The target is a CRISPR-associated protein of the Cse3 family from Methanosarcina; the sequence shown may be one domain of it.

Target sequence: MSEQEPEANVDLWQIESKEYKPLLSTGQKLVFSLRANPIVTRWDEDENGKPHQHRHDVVMDAKTRMEKEVISKNKRPQVPEIVQKEGFEWLRKKGDNNGFEVEEGQVIATGYRCNRFFKPKDKNRGVKGKHSVNISTIDFSGILTVTNPESLINALYKGIGPAKSFGCGLMLIRPAR

Starting binder, a 78-residue minibinder: RRSARLRTRRSQEFIAQVFLHFLVAAEGGLSPEVLKIFYDNAKQLLRQLKDSSDDSEVRGEADIIIRIVDRLFEKAVQ

Predicted complex (target, then binder):
């Protein structure tokens, strides 16, 4: 008996981009999903006092802050708690410039994964590891509120966050009601 | 192990489905009595997943989403 299609039924709720214009208005609530590469950029100083830029996913950034603050291991949140808190905050900030807002408690963040890729010109064995790219992902699901339809439409076309060539940043939406 | 990774992904997708189903119900203006039916079902499904999962990440995610669902229900019935 093969009439069960649970994964296909989940995908029936997605809306193609060409349908966005007539459906979006300010204040509208949408169900969304998004796989993103949630990167934060920080500046600090190296041992010589020079500015040094760090680009980490929000989970690694939080772990580094906890180590610098000397937070004991038994007081540190578990990875899923870090993912939920820091992932939500990243997404909330992205909404400011992408025409949507999200409310804590109406978004979940799951599926934190780190993937390593090697750039094609690193095929020589002598420069291993220095030419790899780490792509981490978090999966977001929830309800957003439209704050600027034109900005949100642009974000849906262009993608949200980096690593778009690795399948990140494509937000999928459908009406909440 | 690929089979373990696939089970984890399926569990995480299930968590998201359960959460979204309840979230949409909570936004739908249902009476507290009707919404409680959705709430009890979501809680039961998430607890069953937590109790059966061999992946600590999945169990931790289920715990967090259970707490989110609890807070959503409490706000909806105040």
């Amino acid at each position: 008996m093969s009439e069960q299609e649970p994964e296909a039924n989940v995908d029936l709720w997605q809306i193609e981009s060409k349908e966005y214009k007539p459906l979006l208005s300010t204040g509208q609530k949408l169900v969304f999903s998004l796989r993103a590469n949630p990167i934060v950029t920080r500046w600090d100083e190296d041992e010589n006092g020079k500015p040094h830029q760090h680009r980490h996913d929000v989970v690694m950034d939080a772990k580094t802050r906890m180590e610098k603050e000397v937070i004991s291991k038994n007081k540190r949140p578990q990875v899923p708690e870090i993912v939920q808190k820091e992932g939500f905050e990243w997404l909330r900030k992205k909404g400011d410039n992408n025409g949507f807002e999200v409310e804590e408690g109406q978004v979940i963040a799951t599926g934190y994964r780190c993937n390593r890729f090697f750039k094609p010109k690193d095929k020589n064995r002598g420069v291993k590891g220095k030419h790899s790219v780490n792509i981490s992902t978090i999966d977001f699901s929830g309800i957003l509120t439209v704050t600027n339809p034109e900005s949100l439409i642009n974000a849906l076309y262009k993608g949200i966050g980096p690593a778009k060539s690795f399948g990140c940043g494509l937000m999928l939406i459908r009406p909440a009601r | 192990r690929r089979s373990a990774r696939l089970r984890t992904r399926r569990s995480q997708e299930f968590i998201a489905q359960v959460f979204l189903h309840f979230l949409v119900a909570a936004e739908g203006g249902l009476s507290p009595e009707v919404l409680k039916i959705f709430y009890d079902n979501a809680k039961q499904l998430l607890r069953q997943l937590k109790d059966s999962s061999d992946d600590s990440e999945v169990r931790g995610e289920a715990d967090i989403i259970i707490r989110i669902v609890d807070r959503l229900f409490e706000k909806a019935v105040q």

Every structure and every binding outcome below was computed, with designs judged on their predicted interfaces, and nothing was measured in a laboratory.

### Trial 1: I15L/L23F/E57K/I64W

Two swaps fell in the binder's helix 1 (I15L, L23F) and two in its helix 3 (E57K, I64W). What I15L/L23F/E57K/I64W did, basically, was reduce predicted binding, by a large margin, so the starting design remained the running best. There, L23 lay against the target's Q106, G142 and I143, and I64 against P80, E81 and Q84 on a target helix. I15 and E57 made only light contact. With the swaps, the model found no settled placement for the binder. Tryptophan and phenylalanine are bulkier than the side chains they replaced, and may not have fitted.

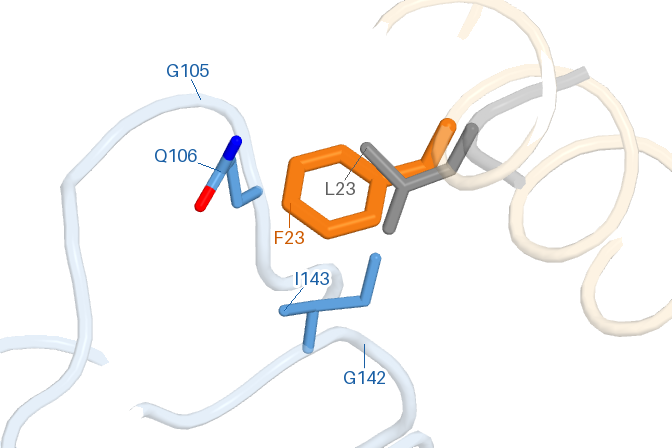
Close-up of L23F laid onto the earlier design's pose, with the old side chain gray, the new one orange and target residues G105, Q106, G142 and I143 blue. Dashes in these pictures mark polar contacts in a single prediction; the text follows the consensus of the predictions, so the two can differ.

### Trial 2: Q17I/L20N/E27K

All three swaps were in helix 1 of the starting design. Bearing the Q17I/L20N/E27K substitutions, the binder was predicted to bind the target far less strongly, and none was kept. L20 had rested on the target's V31, S141 and G142. E27 had formed a salt bridge with K29, a hydrogen bond to Q106 and a contact with I143, while Q17 had no steady partner. The variant's position on the target could not be predicted with confidence. One likely problem is E27K, which put a positive charge where the target already has one, at K29.

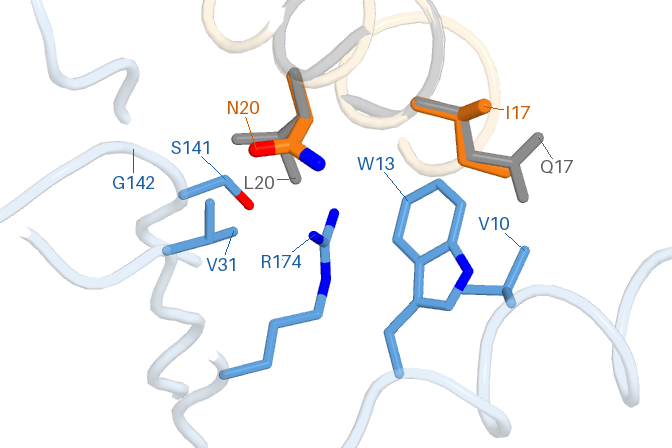
Close-up of L20N and Q17I laid onto the earlier design's pose, with target residues including V31, S141 and G142.

### Trial 3: F19V/L23A/I64M

The starting design next took F19V and L23A in helix 1 and I64M in helix 3. Adding F19V/L23A/I64M to the binder was expected to make binding much weaker, so the running best stood. F19 had covered the target's Q106 and I108, L23 had covered Q106, G142 and I143, and I64 had sat on P80, E81 and Q84. No reliable pose emerged to show what replaced those contacts. Valine and alanine are smaller than the residues they displaced, which probably left less greasy surface for the target's strands.

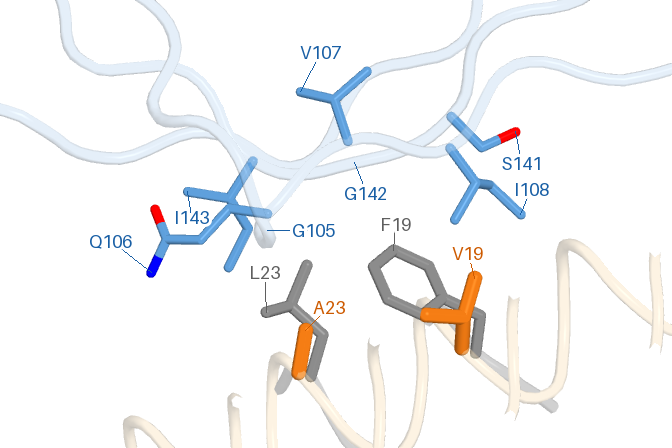
Close-up of F19V and L23A laid onto the earlier design's pose, with target residues including Q106, I108, G142 and I143.

### Trial 4: E27N/D54E/E57Q

Here the starting design received E27N in helix 1, D54E in a loop and E57Q in helix 3. Predicted binding to the target after E27N/D54E/E57Q: improved, tentatively, and by a clear step. All three swaps were carried forward in a new running best. N27 gave up the salt bridge with the target's K29 but kept the hydrogen bond to Q106 and the contact with I143. At 57, a light touch became a side-chain hydrogen bond to the backbone of Y112. Residue 54 met no target residue before or after. Elsewhere, I68 gained Q84, while R67 lost its salt bridge with E81. The new bond at 57 may have helped, but the swaps were not tested separately.

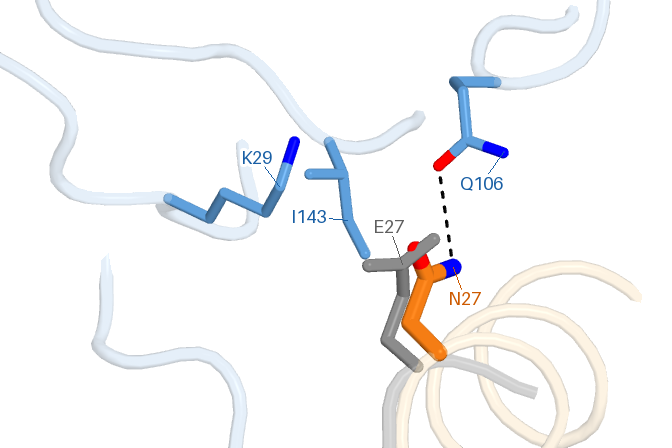
Close-up of E27N, with target residues K29, Q106 and I143.

### Trial 5: F19Y/V24L/E61A/R67A

The new running best was given F19Y and V24L in helix 1, and E61A and R67A in helix 3. What F19Y/V24L/E61A/R67A did, basically, was reduce predicted binding severely, and all four were dropped. F19 had been lying against the target's Q106, V107 and I108. E61 had touched P80 and T110, and its side chain had bonded to the backbone of G111. V24 and R67 had made only slight contact, with V31 and R177 and with E81. The modelled complex no longer had a dependable arrangement. Alanine cannot make E61's side-chain hydrogen bond, a plausible part of the loss.

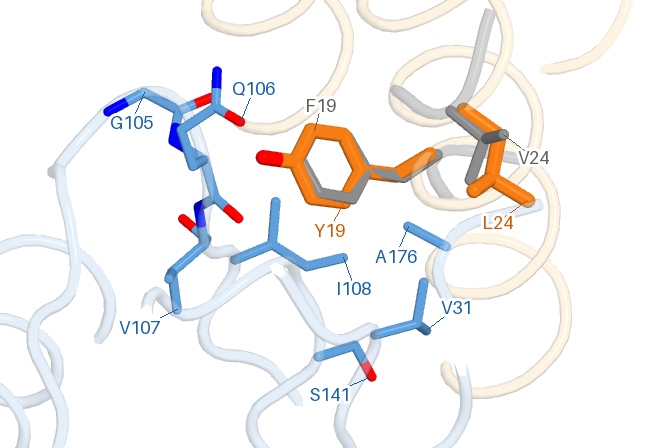
Close-up of F19Y and V24L laid onto the earlier design's pose, with target residues including V31, Q106, V107 and I108.

### Trial 6: R5T/L23H/I68V

From the same running best, R5T and L23H changed helix 1 and I68V changed helix 3. Bearing the R5T/L23H/I68V substitutions, the binder was predicted to bind the target much less strongly, and the running best was unchanged. R5 had sat near the target's R113, a like charge. L23 had nestled against Q106, G142 and I143, and I68 against Q84 and G105. The prediction gave no trustworthy new contacts. Histidine is more polar than leucine, so it may have suited the greasy I143 poorly.

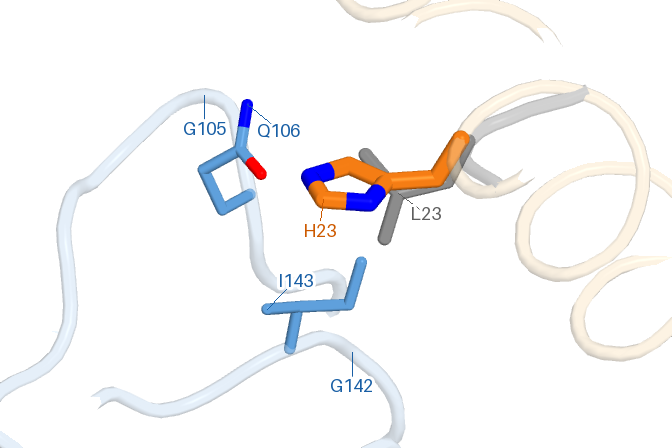
Close-up of L23H laid onto the earlier design's pose, with target residues G105, Q106, G142 and I143.

### Trial 7: A16L/N27L/I64N/I65Y

This set placed A16L and N27L in helix 1, and I64N and I65Y in helix 3. Adding A16L/N27L/I64N/I65Y to the binder was expected to make binding far weaker, so none was adopted. N27 had bonded to the target's Q106 and touched I143. I64 had leaned on P80, E81 and Q84, and I65 on I108, while A16 had only brushed I108 and S141. With the swaps, the binder's placement became uncertain. Leucine at 27 cannot make a side-chain hydrogen bond to Q106, one possible cost among four changes.

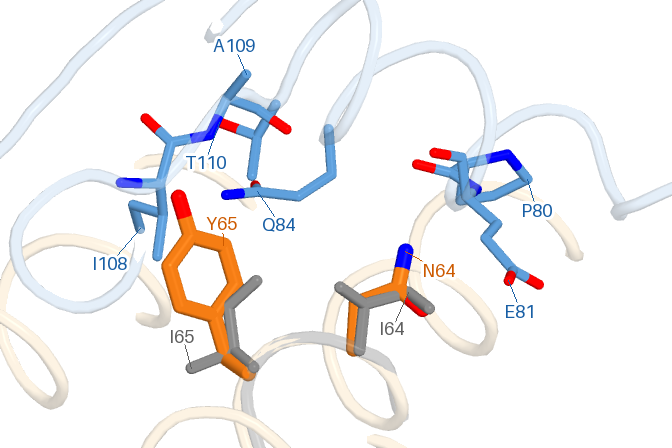
Close-up of I64N and I65Y laid onto the earlier design's pose, with target residues including P80, E81, Q84 and I108.

### Trial 8: R9K/F19A/R67M

The running best was next changed by R9K and F19A in helix 1 and R67M in helix 3. Predicted binding to the target after R9K/F19A/R67M: reduced, tentatively, by a clear but not extreme amount. The swaps were set aside. This time the pose could be read. A19 kept the target's I108 but lost Q106 and V107, K9 grazed R113 much as R9 had, and M67 lost the slight contact with E81. I65 also came away from I108 and I68 from G105, while Q12 gained G111. Alanine's small size probably explains the thinner contact at 19.

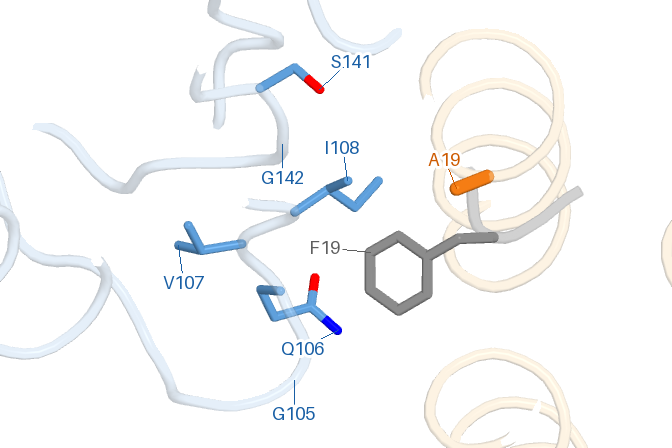
Close-up of F19A, with target residues including Q106, V107 and I108.

### Trial 9: R5W/L23I/I68N

R5W and L23I altered helix 1 of the running best, and I68N altered helix 3. What R5W/L23I/I68N did, basically, was reduce predicted binding by a wide margin, and the running best held. I23 kept the target's Q106 and I143 but lost G142. N68 exchanged firm contact with Q84 and G105 for faint touches there and at E104 and V107. W5 found no steady partner. R67 regained its salt bridge with E81, which did not rescue the design. Polar asparagine probably offered less greasy contact than isoleucine at 68.

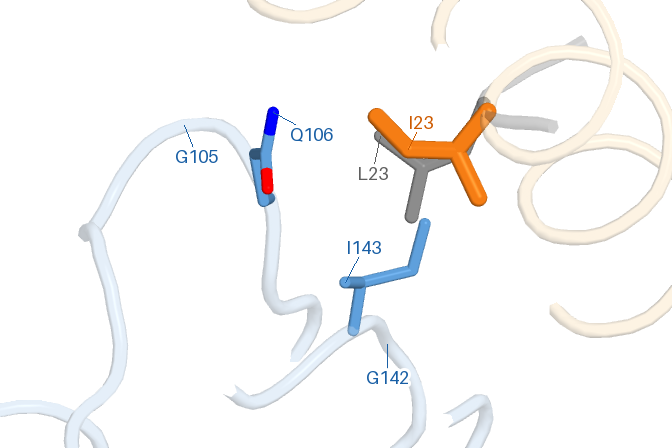
Close-up of L23I, with target residues G105, Q106, G142 and I143.

### Trial 10: Q12R/L23M/G60A

This trial combined Q12R and L23M in helix 1 with G60A in helix 3. Bearing the Q12R/L23M/G60A substitutions, the binder was predicted to bind the target far less strongly, and the running best stayed in place. Q12 had made a hydrogen bond to the target's R113, L23 had contacted Q106, G142 and I143, and G60 had lightly met P80. No new interface could be assigned with confidence. Arginine at 12 would bring a positive charge towards R113, so repulsion is a reasonable suspicion.

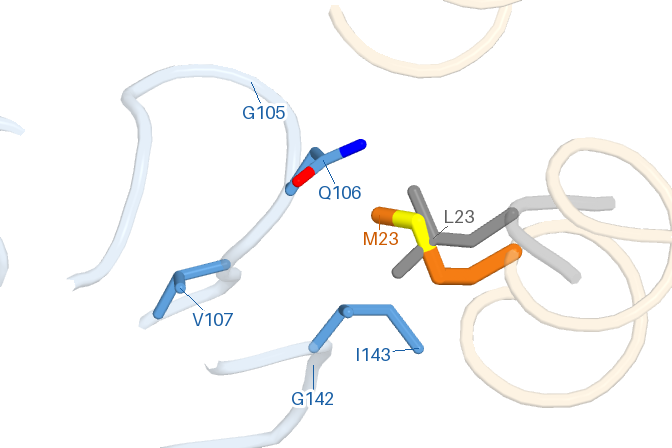
Close-up of L23M, with target residues including Q106, G142 and I143.

### Trial 11: Q12L/Q57N/L72H

The running best now took Q12L in helix 1, with Q57N and L72H in helix 3. Adding Q12L/Q57N/L72H to the binder was expected to make binding much weaker, and no swap was carried on. L12 lost the hydrogen bond to the target's R113 and only skimmed G111. N57 lost the bond to the backbone of Y112 and met P80 instead. H72 gained a side-chain bond to the backbone of G105, and R67 regained its salt bridge with E81, but E61 lost its bond at G111 and I68 lost Q84. Asparagine is shorter than glutamine, which may be why it missed Y112.

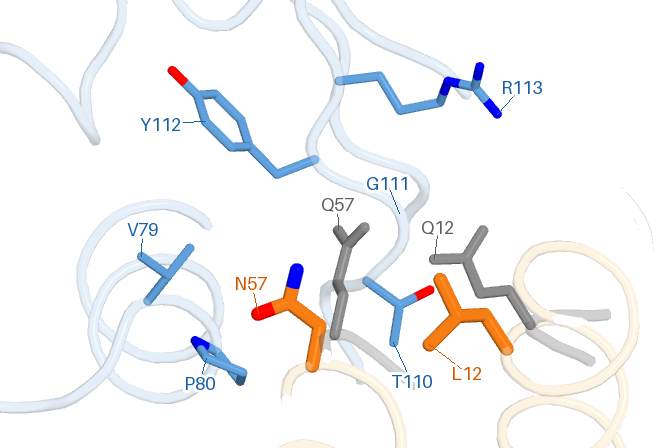
Close-up of Q57N and Q12L, with target residues including P80, G111, Y112 and R113.

### Trial 12: F19Y/L20M/Q57S/L72D

Helix 1 received F19Y and L20M, and helix 3 received Q57S and L72D. Predicted binding to the target after F19Y/L20M/Q57S/L72D: reduced, tentatively, though the drop was large. The running best was retained. F19 had covered the target's Q106, V107 and I108, L20 had covered V31, S141 and G142, and Q57 had bonded to the backbone of Y112. L72 had made slight contact with G105 and Q106. What the new side chains did is unclear, because the pose was unreliable. Serine is much shorter than glutamine and may not have reached Y112.

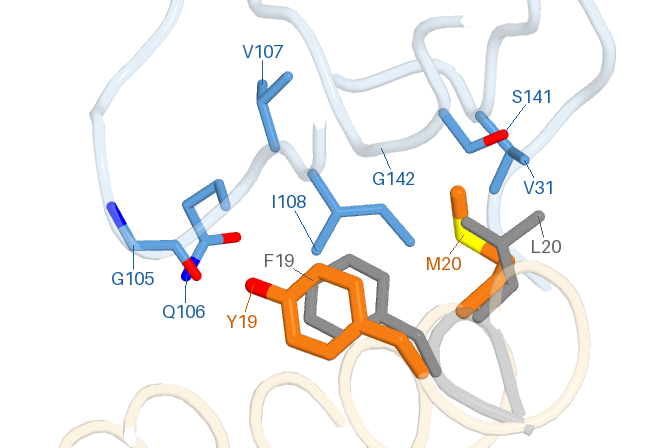
Close-up of F19Y and L20M laid onto the earlier design's pose, with target residues including V31, Q106, I108 and G142.

### Trial 13: F19M/Q57Y/G60I/I65R

One swap, F19M, was in helix 1, and three, Q57Y, G60I and I65R, were in helix 3. What F19M/Q57Y/G60I/I65R did, basically, was reduce predicted binding, plainly rather than drastically, so the running best kept its place. M19 held only the target's I108. Y57 traded its bond at Y112 for contact with V79 and P80, and I60 gained Q78 and P80. R65 left I108 but formed hydrogen bonds to Q84 and the backbone of A109. N27 gained K29, L23 lost G142, and E61 exchanged its bond at G111 for one to T110. The new polar contacts apparently did not repay the lost greasy ones.

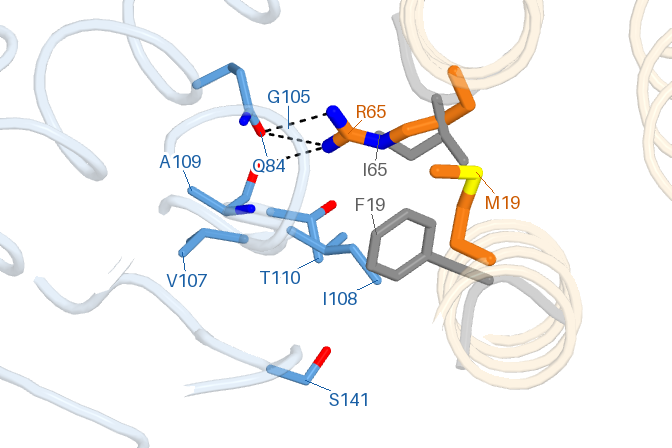
Close-up of F19M and I65R, with target residues including Q84, V107, I108 and A109.

### Trial 14: L23R/Q57K/I68V/L72P

The running best was altered by L23R in helix 1 and by Q57K, I68V and L72P in helix 3. Bearing the L23R/Q57K/I68V/L72P substitutions, the binder was predicted to bind the target far less strongly, and all four were discarded. L23 had met the target's Q106, G142 and I143, Q57 the backbone of Y112, and I68 both Q84 and G105. L72 had made only slight contact. The model could not place this variant securely. Arginine's charge was probably a poor substitute for leucine beside I143.

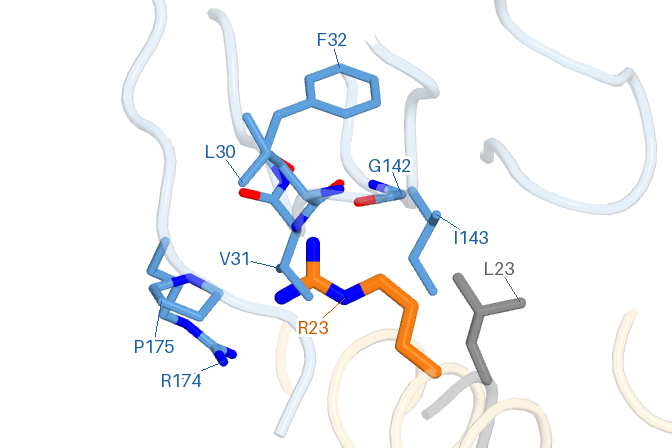
Close-up of L23R laid onto the earlier design's pose, with target residues including V31, G142, I143 and R174.

### Trial 15: F19Q/L23I/N27L/R67K

Three swaps, F19Q, L23I and N27L, were in helix 1, and R67K was in helix 3. Adding F19Q/L23I/N27L/R67K to the binder was expected to make binding much weaker, leaving the running best as it was. F19 had rested on the target's Q106, V107 and I108, L23 on Q106, G142 and I143, and N27 had paired a bond to Q106 with contact at I143. R67 had only touched E81. No firm replacement contacts were predicted. F19Q replaced a greasy aromatic ring with a polar chain, a likely handicap against V107 and I108.

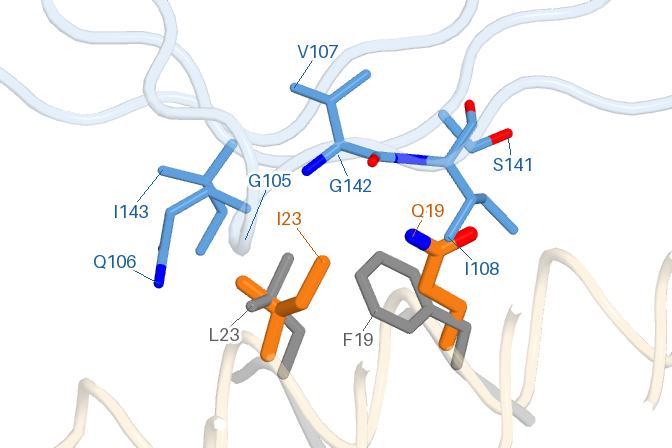
Close-up of F19Q and L23I laid onto the earlier design's pose, with target residues including Q106, I108, G142 and I143.

### Trial 16: I37P/K43M/L49V/S56D

I37P, K43M and L49V were in helix 2 of the running best, and S56D was in helix 3. Predicted binding to the target after I37P/K43M/L49V/S56D: improved, tentatively, by a clear step. All four were added to the running best, alongside E27N, D54E and E57Q. None of the four positions had a steady target contact before or after. Elsewhere, R67 regained its salt bridge with the target's E81, while I68 lost Q84. That salt bridge may have helped, but it also appeared in weaker designs, so the contacts do not really explain the gain.

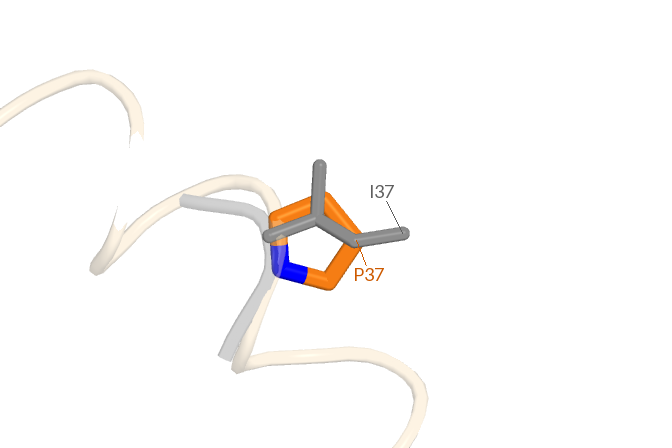
Close-up of I37P, with no target residue near enough to be drawn.

### Trial 17: R9E/L23H/N27W

The updated running best was given three swaps in helix 1: R9E, L23H and N27W. What R9E/L23H/N27W did, basically, was reduce predicted binding by a large margin, and none was retained. R9 had sat close to the target's R35 and R113, all positively charged; E9 only grazed R113. H23 gained a hydrogen bond to Q106 and kept I143, but lost G142. W27 touched K29 and I143 without the former bond to Q106, and F19 lost Q106 and V107. Tryptophan's bulk at 27 may have disturbed the neighboring contacts, though the trial cannot separate the three swaps.

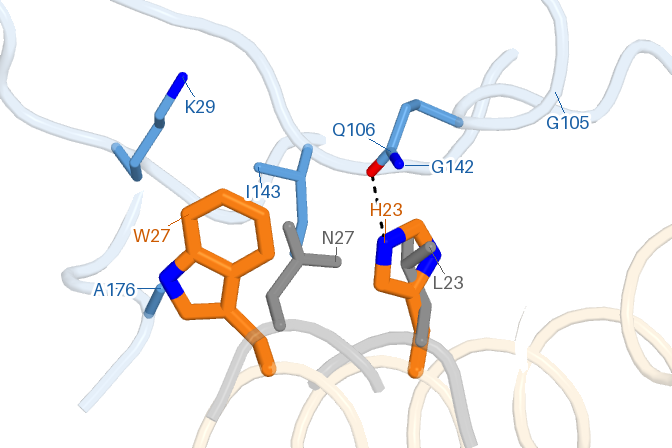
Close-up of L23H and N27W, with target residues including K29, Q106, G142 and I143.

### The final design

The best design overall was the one from trial 16, carrying E27N/I37P/K43M/L49V/D54E/S56D/E57Q. It was predicted to bind far more strongly than the starting design.

Final binder: RRSARLRTRRSQEFIAQVFLHFLVAANGGLSPEVLKPFYDNAMQLLRQVKDSSEDDQVRGEADIIIRIVDRLFEKAVQ

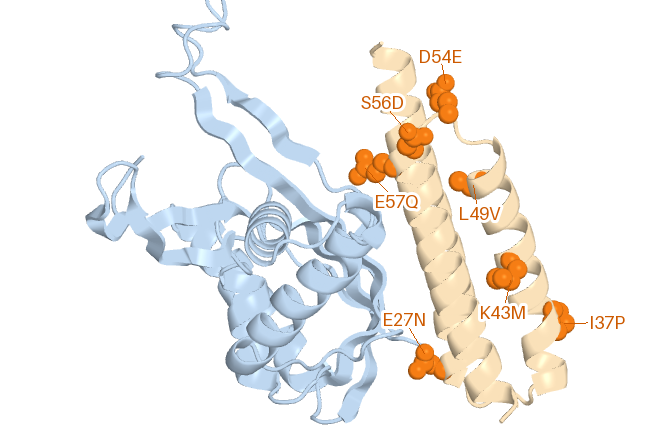
The whole final complex, with the target pale blue, the binder pale orange and the side chains that differ from the start shown as orange spheres.

### What this target wants from a binder

The predictions favor a greasy face on helix 1. F19 covers the target's Q106, V107 and I108, L20 covers V31, S141 and G142, and L23 covers Q106, G142 and I143. Every replacement tried at these positions, whether smaller, bulkier, polar or charged, came in a losing set. Those sets always held other swaps, so the case for keeping F, L and L is consistent but not isolated.

At 27, the predictions favor a small, neutral, polar side chain that bonds to Q106 and still touches I143. Asparagine came with a gain, while lysine, leucine and tryptophan came with losses. At 57, glutamine, bonded to the backbone of Y112, fared best; lysine, asparagine, serine and tyrosine all appeared in weaker designs.

On the rest of helix 3, isoleucine is favored at 64, against P80, E81 and Q84; at 65, against I108; and at 68, against G105. E61, bonded to the backbone of G111, and R67, paired with E81, also look worth keeping, though the salt bridge alone did not ensure a good outcome.

What to avoid, on this evidence, is a polar or charged residue in the greasy contacts, a lysine facing K29, and bulk added where the fit is already close. Positions away from the target deserve attention too: the swaps centered on helix 2 came with a predicted gain that direct contacts do not explain.